# Mutating a minibinder against an ASCH domain-containing protein

The target was an ASCH domain-containing protein from Bacillota.

Target sequence: MMKHEMKLNNGPFKNIKNGTKTIELRLNDEKRQLLKIKDLIEFTNRETLEQLLVEIENLYHYPSFEELYKHFDKVAMGYKEDEGADPKDMEEYYSKEEQEKYGVLGIEIKKVR

Starting binder sequence: VSAFERRLRRELARFFRENGGRIIPAEDFERLARIGRLAFDAVLKRLPETSTPAEIRAAFAEVVEDVANGDVGFPR

A model of the two together, with the target as the first chain:
Amino acid sequence: MMKHEMKLNNGPFKNIKNGTKTIELRLNDEKRQLLKIKDLIEFTNRETLEQLLVEIENLYHYPSFEELYKHFDKVAMGYKEDEGADPKDMEEYYSKEEQEKYGVLGIEIKKVR
Amino acid sequence: VSAFERRLRRELARFFRENGGRIIPAEDFERLARIGRLAFDAVLKRLPETSTPAEIRAAFAEVVEDVANGDVGFPR
Repeated sequence: MMKHEMKLNNGPFKNIKNGTKTIELRLNDEKRQLLKIKDLIEFTNRETLEQLLVEIENLYHYPSFEELYKHFDKVAMGYKEDEGADPKDMEEYYSKEEQEKYGVLGIEIKKVR
Repeated sequence: VSAFERRLRRELARFFRENGGRIIPAEDFERLARIGRLAFDAVLKRLPETSTPAEIRAAFAEVVEDVANGDVGFPR
């Protein structure tokens, strides 16, 4: 069991803290390839520096965010209920070429009590 | 393009000249370009135009490392 350190903007951090966001979205880059089910993630809020400890419940691999978005509820991914969820939102942060090269990852998390 | 934006571009270019190989393997140019774009945008939004060169360099070092580590600041 390992503890990984990752950062979040205030919005997704709060949504994980309040329990509405259970799926974190990342490129399956070299650092994410080290993640294993039952490992811990310590998230740091990039703005407030508050920290939150979660456990990885599952890891879901897809070839692209276009495919990943078909499998999860948008609120679980961090969208607001009245917001449209579009996998192209991720292309600003992870290009299609990078998604094809590495694959993408849905990280299902649960707060540690 | 403001004078502040030109200073940011110069400091970012210097940062990659000095540190680019440590952050990403040289063969991954598309990732390097994305990191540069995201870092520039993040620093431009965060820092006041009165920021010193040292503050700009520190902010770039932090943001570029975060982006390279997959902490790219997706807002959801």

All structures and effects on binding described here were computed predictions, not laboratory measurements.

## 1. Binder positions 72 and 75

With valine 72 to isoleucine and proline 75 to arginine in place, the binder was predicted to match the starting design, which remained the reference. In the binder's terminal loop, Ile72 stopped packing against target Tyr94 but made backbone hydrogen bonds to target Asn9 and Arg46. Arg75 exchanged proline's packing on target Tyr93 for a backbone hydrogen bond and formed salt bridges with target Asp89 and Glu92. Gains and losses may have cancelled.

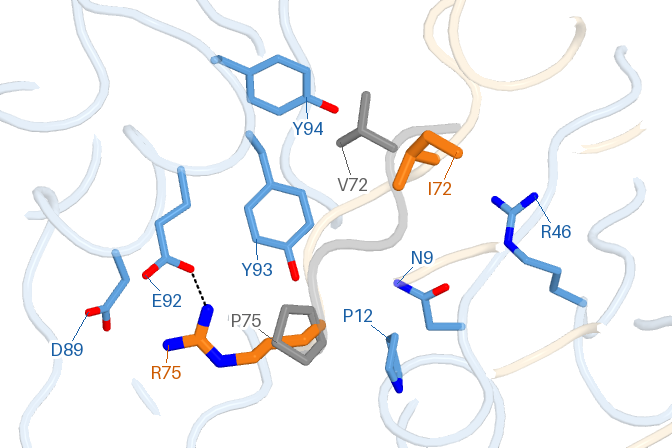
Proline 75 to arginine and valine 72 to isoleucine (old side chains gray, new orange), with target residues including Asp89, Glu92 and Tyr93 in blue. Dashes in these pictures mark polar contacts in a single prediction; only those that persist from model to model count as bonds in the text.

## 2. Binder positions 30, 39 and 75

Against the target, the candidate carrying glutamate 30 to lysine, alanine 39 to leucine and proline 75 to arginine was predicted to perform better than the reference. In the binder's second helix, Glu30 had lain near the like charge of target Glu97, whereas Lys30 made no lasting contact. Leu39 reached target Arg46, which alanine had not, and binder Arg75 again paired with target Asp89 and Glu92. Reduced repulsion and added packing plausibly helped, though no mutation was tested alone. This candidate became the reference.

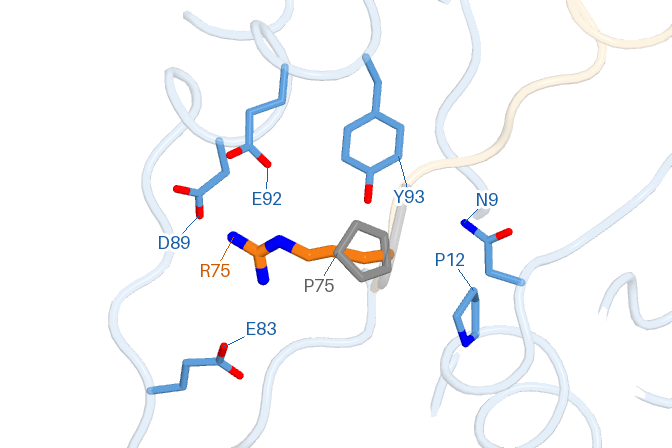
Proline 75 to arginine, with target Asp89, Glu92 and Tyr93.

## 3. Binder positions 31, 46 and 74

For arginine 31 to glutamate, arginine 46 to methionine and phenylalanine 74 to leucine, predicted target affinity was far lower than for the reference, which was kept. No reliable pose emerged. Previously, binder Arg31 had paired with target Glu98, binder Arg46 had rested on target Glu47 and Leu49, and binder Phe74 had lain against target Tyr79, Asp89, Met90 and Tyr93. An acid facing target Glu98 may have turned attraction into repulsion.

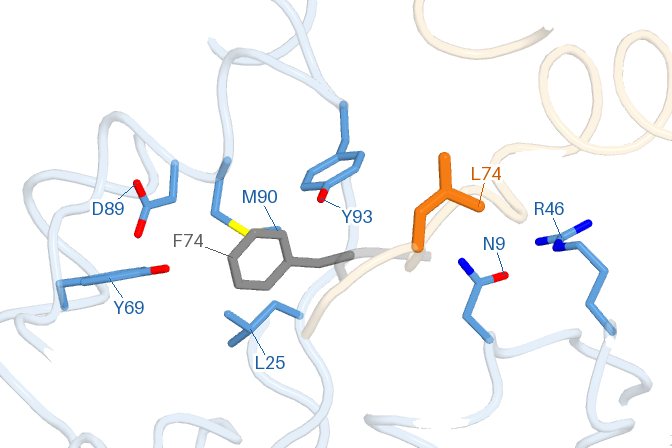
Phenylalanine 74 to leucine, with target Asp89, Met90 and Tyr93.

## 4. Binder positions 38, 42 and 76

With leucine 38 to methionine, alanine 42 to glycine and arginine 76 to histidine in place, modelled binding was weaker than for the reference, and the mutations were dropped. Met38 preserved packing on target Tyr93, while His76 stayed against target Gly78 and Tyr79 without arginine's salt bridge to Glu83. Gly42 lost alanine's contact with target Arg46, and its flexibility may also have loosened the second helix.

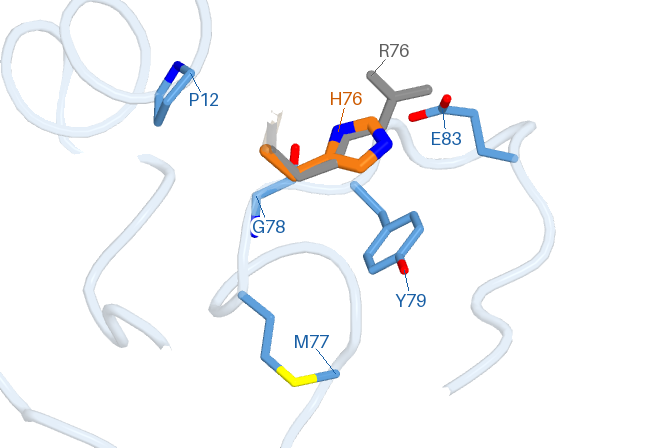
Arginine 76 to histidine, with target Gly78, Tyr79 and Glu83.

## 5. Binder positions 70 and 72

With glycine 70 to asparagine and valine 72 to tyrosine, the binder was predicted to outperform the reference. Asn70 kept the backbone hydrogen bond to target Arg32 and added packing and a hydrogen bond to target Asp29. Tyr72 lay against both Tyr93 and Tyr94 of the target, and its backbone bonded to target Tyr94 instead of Arg46. The new amide and broader aromatic contact probably outweighed losses elsewhere, including binder Arg34's salt bridge to target Glu98. Both mutations were carried forward.

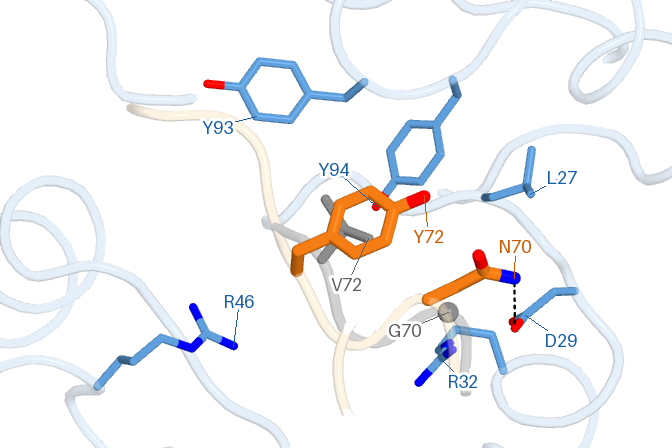
Valine 72 to tyrosine and glycine 70 to asparagine, with target Asp29, Arg32, Tyr93 and Tyr94.

## 6. Binder positions 46 and 62

The candidate with arginine 46 to leucine and glutamate 62 to glutamine was predicted to perform far worse against the target than the reference, and was discarded. Binder Arg46 had hydrogen-bonded to the backbone of the target's own Arg46 and packed on its Glu47 and Leu49; leucine only grazed this patch. In the third helix, neutral Gln62 lost the salt bridge to target Lys7. Either loss could have mattered.

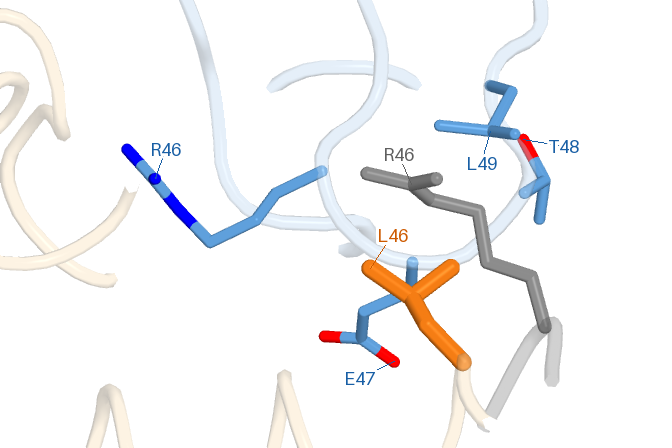
Binder arginine 46 to leucine, with target Arg46, Glu47 and Leu49.

## 7. Binder positions 71, 72 and 76

For aspartate 71 to serine, tyrosine 72 to phenylalanine and arginine 76 to lysine, computed affinity fell far below that of the reference, which stood. The binder could not be placed with confidence. The least conservative mutation removed the carboxylate of Asp71, which had engaged target Arg26 and the backbone of target Lys7. That loss was a plausible but unproven cause.

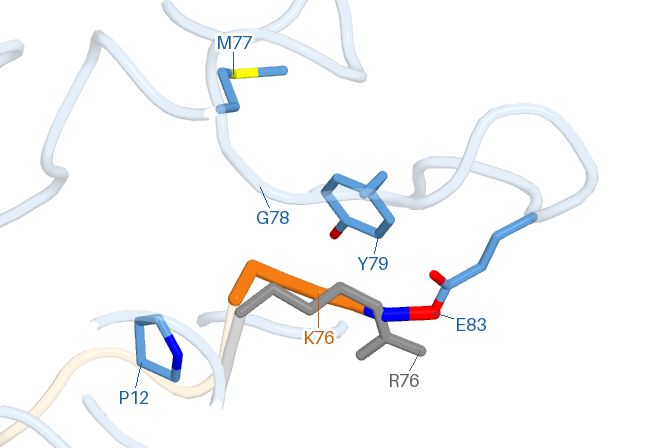
Arginine 76 to lysine, with target Gly78, Tyr79 and Glu83.

## 8. Binder positions 66 and 75

With aspartate 66 to valine and arginine 75 to phenylalanine in place, predicted binding was far weaker than for the reference, so neither was kept. Asp66 had formed salt bridges with target Lys7 and Arg46, which valine scarcely reached. Phe75 packed on target Asn9 and Tyr93 but gave up the salt bridge to Glu92. Nonpolar contact apparently could not replace the lost charge pairing.

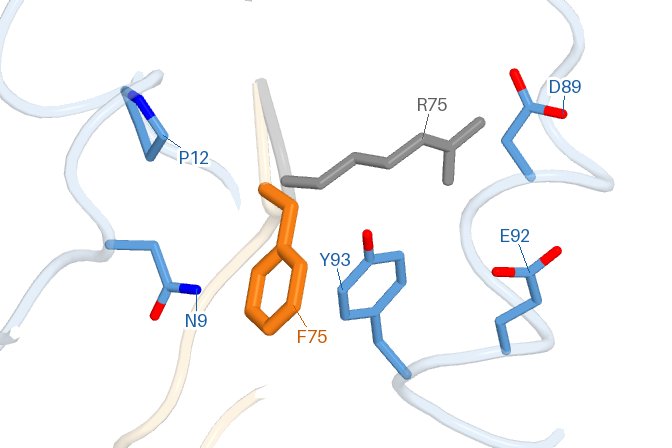
Arginine 75 to phenylalanine, with target Asn9, Glu92 and Tyr93.

## 9. Binder positions 34, 69 and 76

With arginine 34 to lysine, asparagine 69 to leucine and arginine 76 to isoleucine, the binder was predicted to underperform the reference by a wide margin, and was set aside. In the reference, binder Arg34 had bonded to the backbone of target Glu92, Asn69 had engaged target Lys31 and Arg32, and Arg76 had paired with target Glu83. Without a trustworthy new pose, the cause remained unresolved.

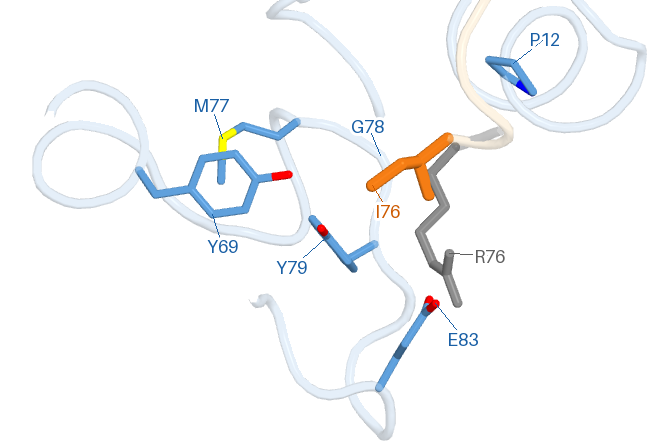
Arginine 76 to isoleucine, with target Gly78, Tyr79 and Glu83.

## 10. Binder positions 35 and 73

Against the target, the candidate with isoleucine 35 to tyrosine and glycine 73 to isoleucine fared far worse in prediction than the reference, which was retained. Its placement was uncertain. Ile35 had packed on target Tyr93, while Gly73 had skimmed target Glu24, Arg26, Tyr93 and Tyr94. Added bulk may have crowded either site, or the loop may have needed glycine's backbone freedom.

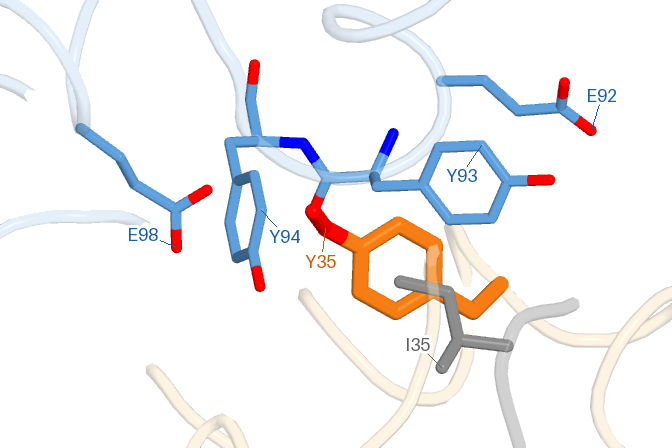
Isoleucine 35 to tyrosine, with target Glu92, Tyr93 and Tyr94.

## 11. Binder positions 69, 73 and 76

For asparagine 69 to aspartate, glycine 73 to phenylalanine and arginine 76 to tyrosine, expected affinity was far lower than for the reference, and none was adopted. No dependable pose was found. Tyrosine could not reproduce arginine's salt bridge to target Glu83, but the new charge at binder position 69 and the bulk replacing Gly73 were also possible causes.

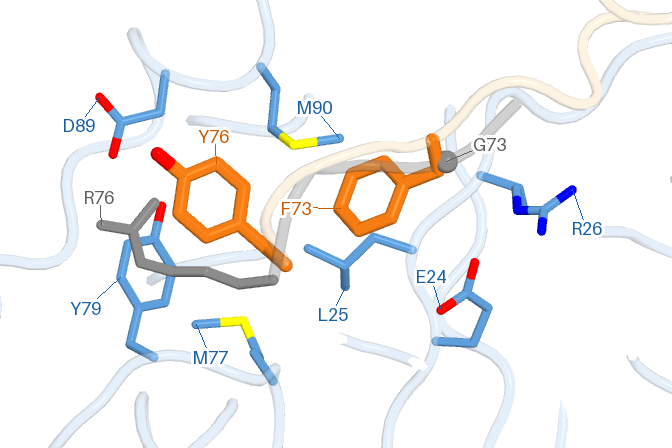
Arginine 76 to tyrosine and glycine 73 to phenylalanine, with target Glu24, Arg26, Tyr79 and Met90.

## 12. Binder positions 34, 62 and 73

With arginine 34 to lysine, glutamate 62 to glutamine and glycine 73 to leucine in place, computed binding was far weaker than for the reference, which stayed unchanged. Lys34 largely lost hold of target Glu92, as did Gln62 of target Lys7. Leu73 gained packing on target Lys7, Leu8 and Asn9, but neighbouring binder Tyr72 lost its backbone bond to target Tyr94, suggesting a disturbed loop.

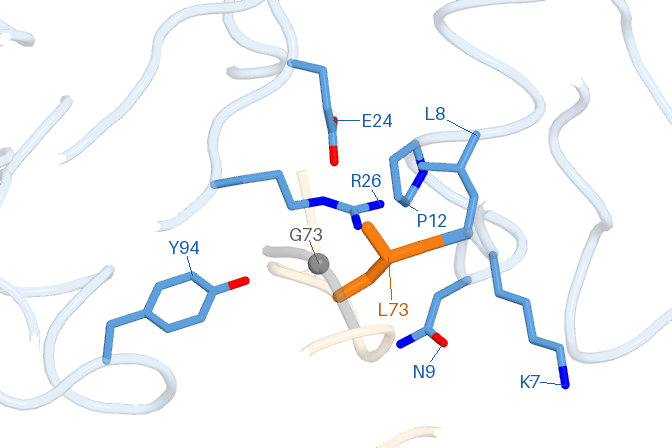
Glycine 73 to leucine, with target Lys7, Leu8, Asn9 and Tyr94.

## 13. Binder positions 31, 69 and 73

With arginine 31 to isoleucine, asparagine 69 to aspartate and glycine 73 to phenylalanine, the binder was predicted to fall far short of the reference, and was dropped. Its pose was again unreliable. Isoleucine could supply neither Arg31's salt bridge to target Glu98 nor its hydrogen bond to the backbone of target Tyr93. The other mutations, shared with candidate 11, might also have accounted for the decline.

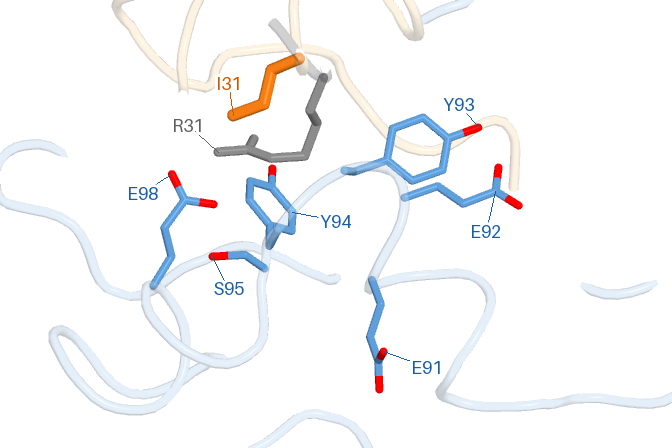
Arginine 31 to isoleucine, with target Glu92, Tyr93 and Glu98.

## 14. Binder positions 43 and 69

The candidate with valine 43 to tyrosine and asparagine 69 to aspartate was predicted to perform far worse against the target than the reference, and was not retained. Tyr43 lost valine's packing on target Arg46. Yet Asp69 kept its contacts and added a salt bridge to target Lys31, while binder Arg34 regained target Glu98. The contacts did not explain so large a decline.

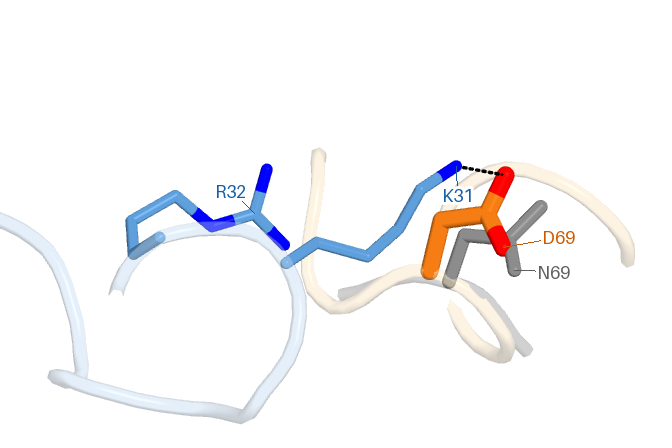
Asparagine 69 to aspartate, with target Lys31 and Arg32.

## 15. Binder positions 31, 71 and 75

For arginine 31 to lysine, aspartate 71 to methionine and arginine 75 to lysine, modelled affinity was far lower than for the reference, which was kept. No convincing pose emerged. The lysines preserved charge, though not arginine's broad hydrogen-bonding group. Methionine removed the acidic partner of target Arg26, as serine had in candidate 7, suggesting a shared cause.

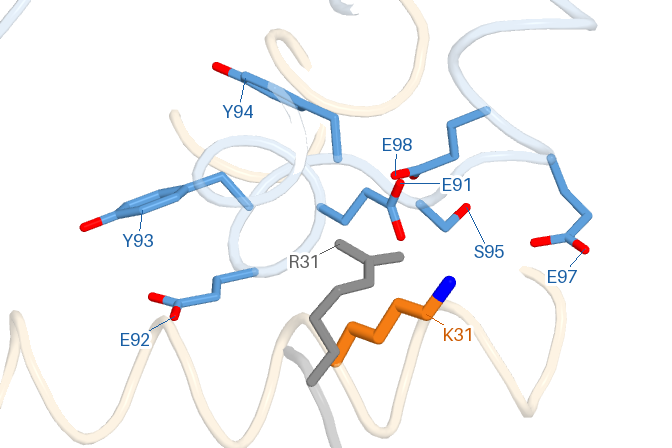
Arginine 31 to lysine, laid onto the earlier design's pose, with target Glu92, Tyr93 and Glu98.

## 16. Binder positions 38, 74 and 76

With leucine 38 to glutamate, phenylalanine 74 to leucine and arginine 76 to isoleucine in place, predicted binding was stronger than for the reference, and all were adopted. Glu38 hydrogen-bonded to target Tyr93, where leucine had no longer made steady contact. Leu74 retained only the packing on target Tyr93. Ile76 lost the salt bridge to target Glu83 but stayed against target Gly78 and Tyr79, reached Met90 and made a backbone bond to Lys21. Binder Gly73 also gained a backbone-to-backbone hydrogen bond with target Asn9.

The smaller side chains may have let the loop settle differently. Leu74 and Ile76 had appeared separately in the unfavorable candidates 3 and 9, so those outcomes had not ruled them out.

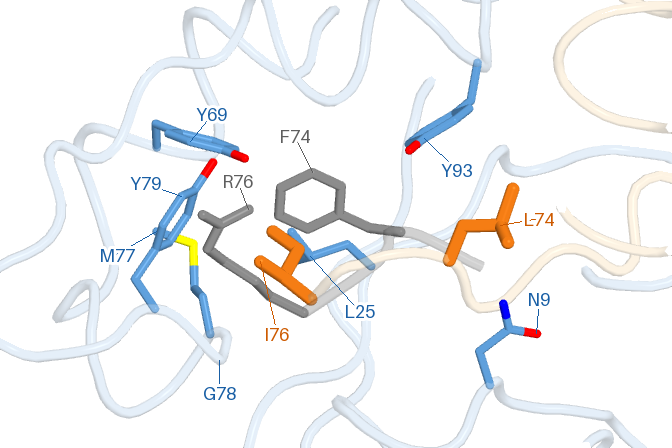
Arginine 76 to isoleucine and phenylalanine 74 to leucine, with target Asn9, Gly78, Tyr79 and Tyr93.

## What the predictions favored

Candidate 16 was the best overall, with predicted binding far better than the starting design's. It combined its own mutations with those of candidates 2 and 5.

Final binder sequence: VSAFERRLRRELARFFRENGGRIIPAEDFKRLARIGRELFDAVLKRLPETSTPAEIRAAFAEVVEDVANNDYGLRI

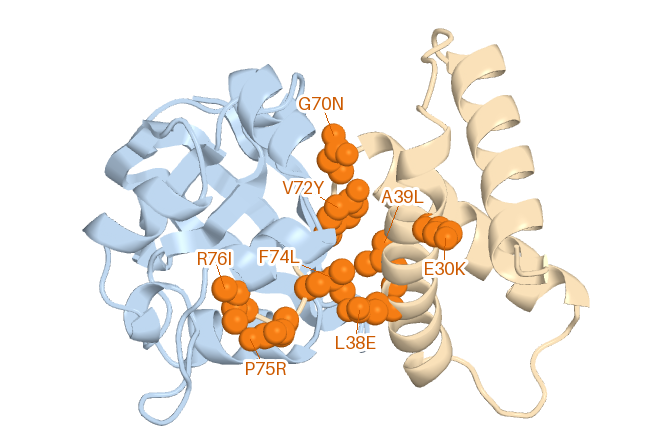
The final complex, with the target pale blue, the binder pale orange and side chains that differ from the start as orange spheres.

Because mutations came in groups, individual preferences remained inferences. The predictions favored acids at binder positions 62, 66 and 71, facing target Lys7, Arg46 and Arg26. They favored arginines at binder positions 31, 34 and 75 near the target's acidic residues from Glu83 to Glu98, and at 46 beside target Glu47.

Around target Tyr93 and Tyr94, the favored binder offered Ile35, Tyr72 and Leu74 for packing and Glu38 for hydrogen bonding. Its aliphatic Leu39, Ala42 and Val43 covered target Arg46, its Ile76 met target Tyr79 and Met90, and its neutral Asn69 and Asn70 engaged target Asp29, Lys31 and Arg32.

The predictions disfavored every candidate that removed an acid at binder position 62, 66 or 71, replaced binder Arg31, Arg34, Arg46 or Asn69, or put a bulky side chain in place of binder Gly73.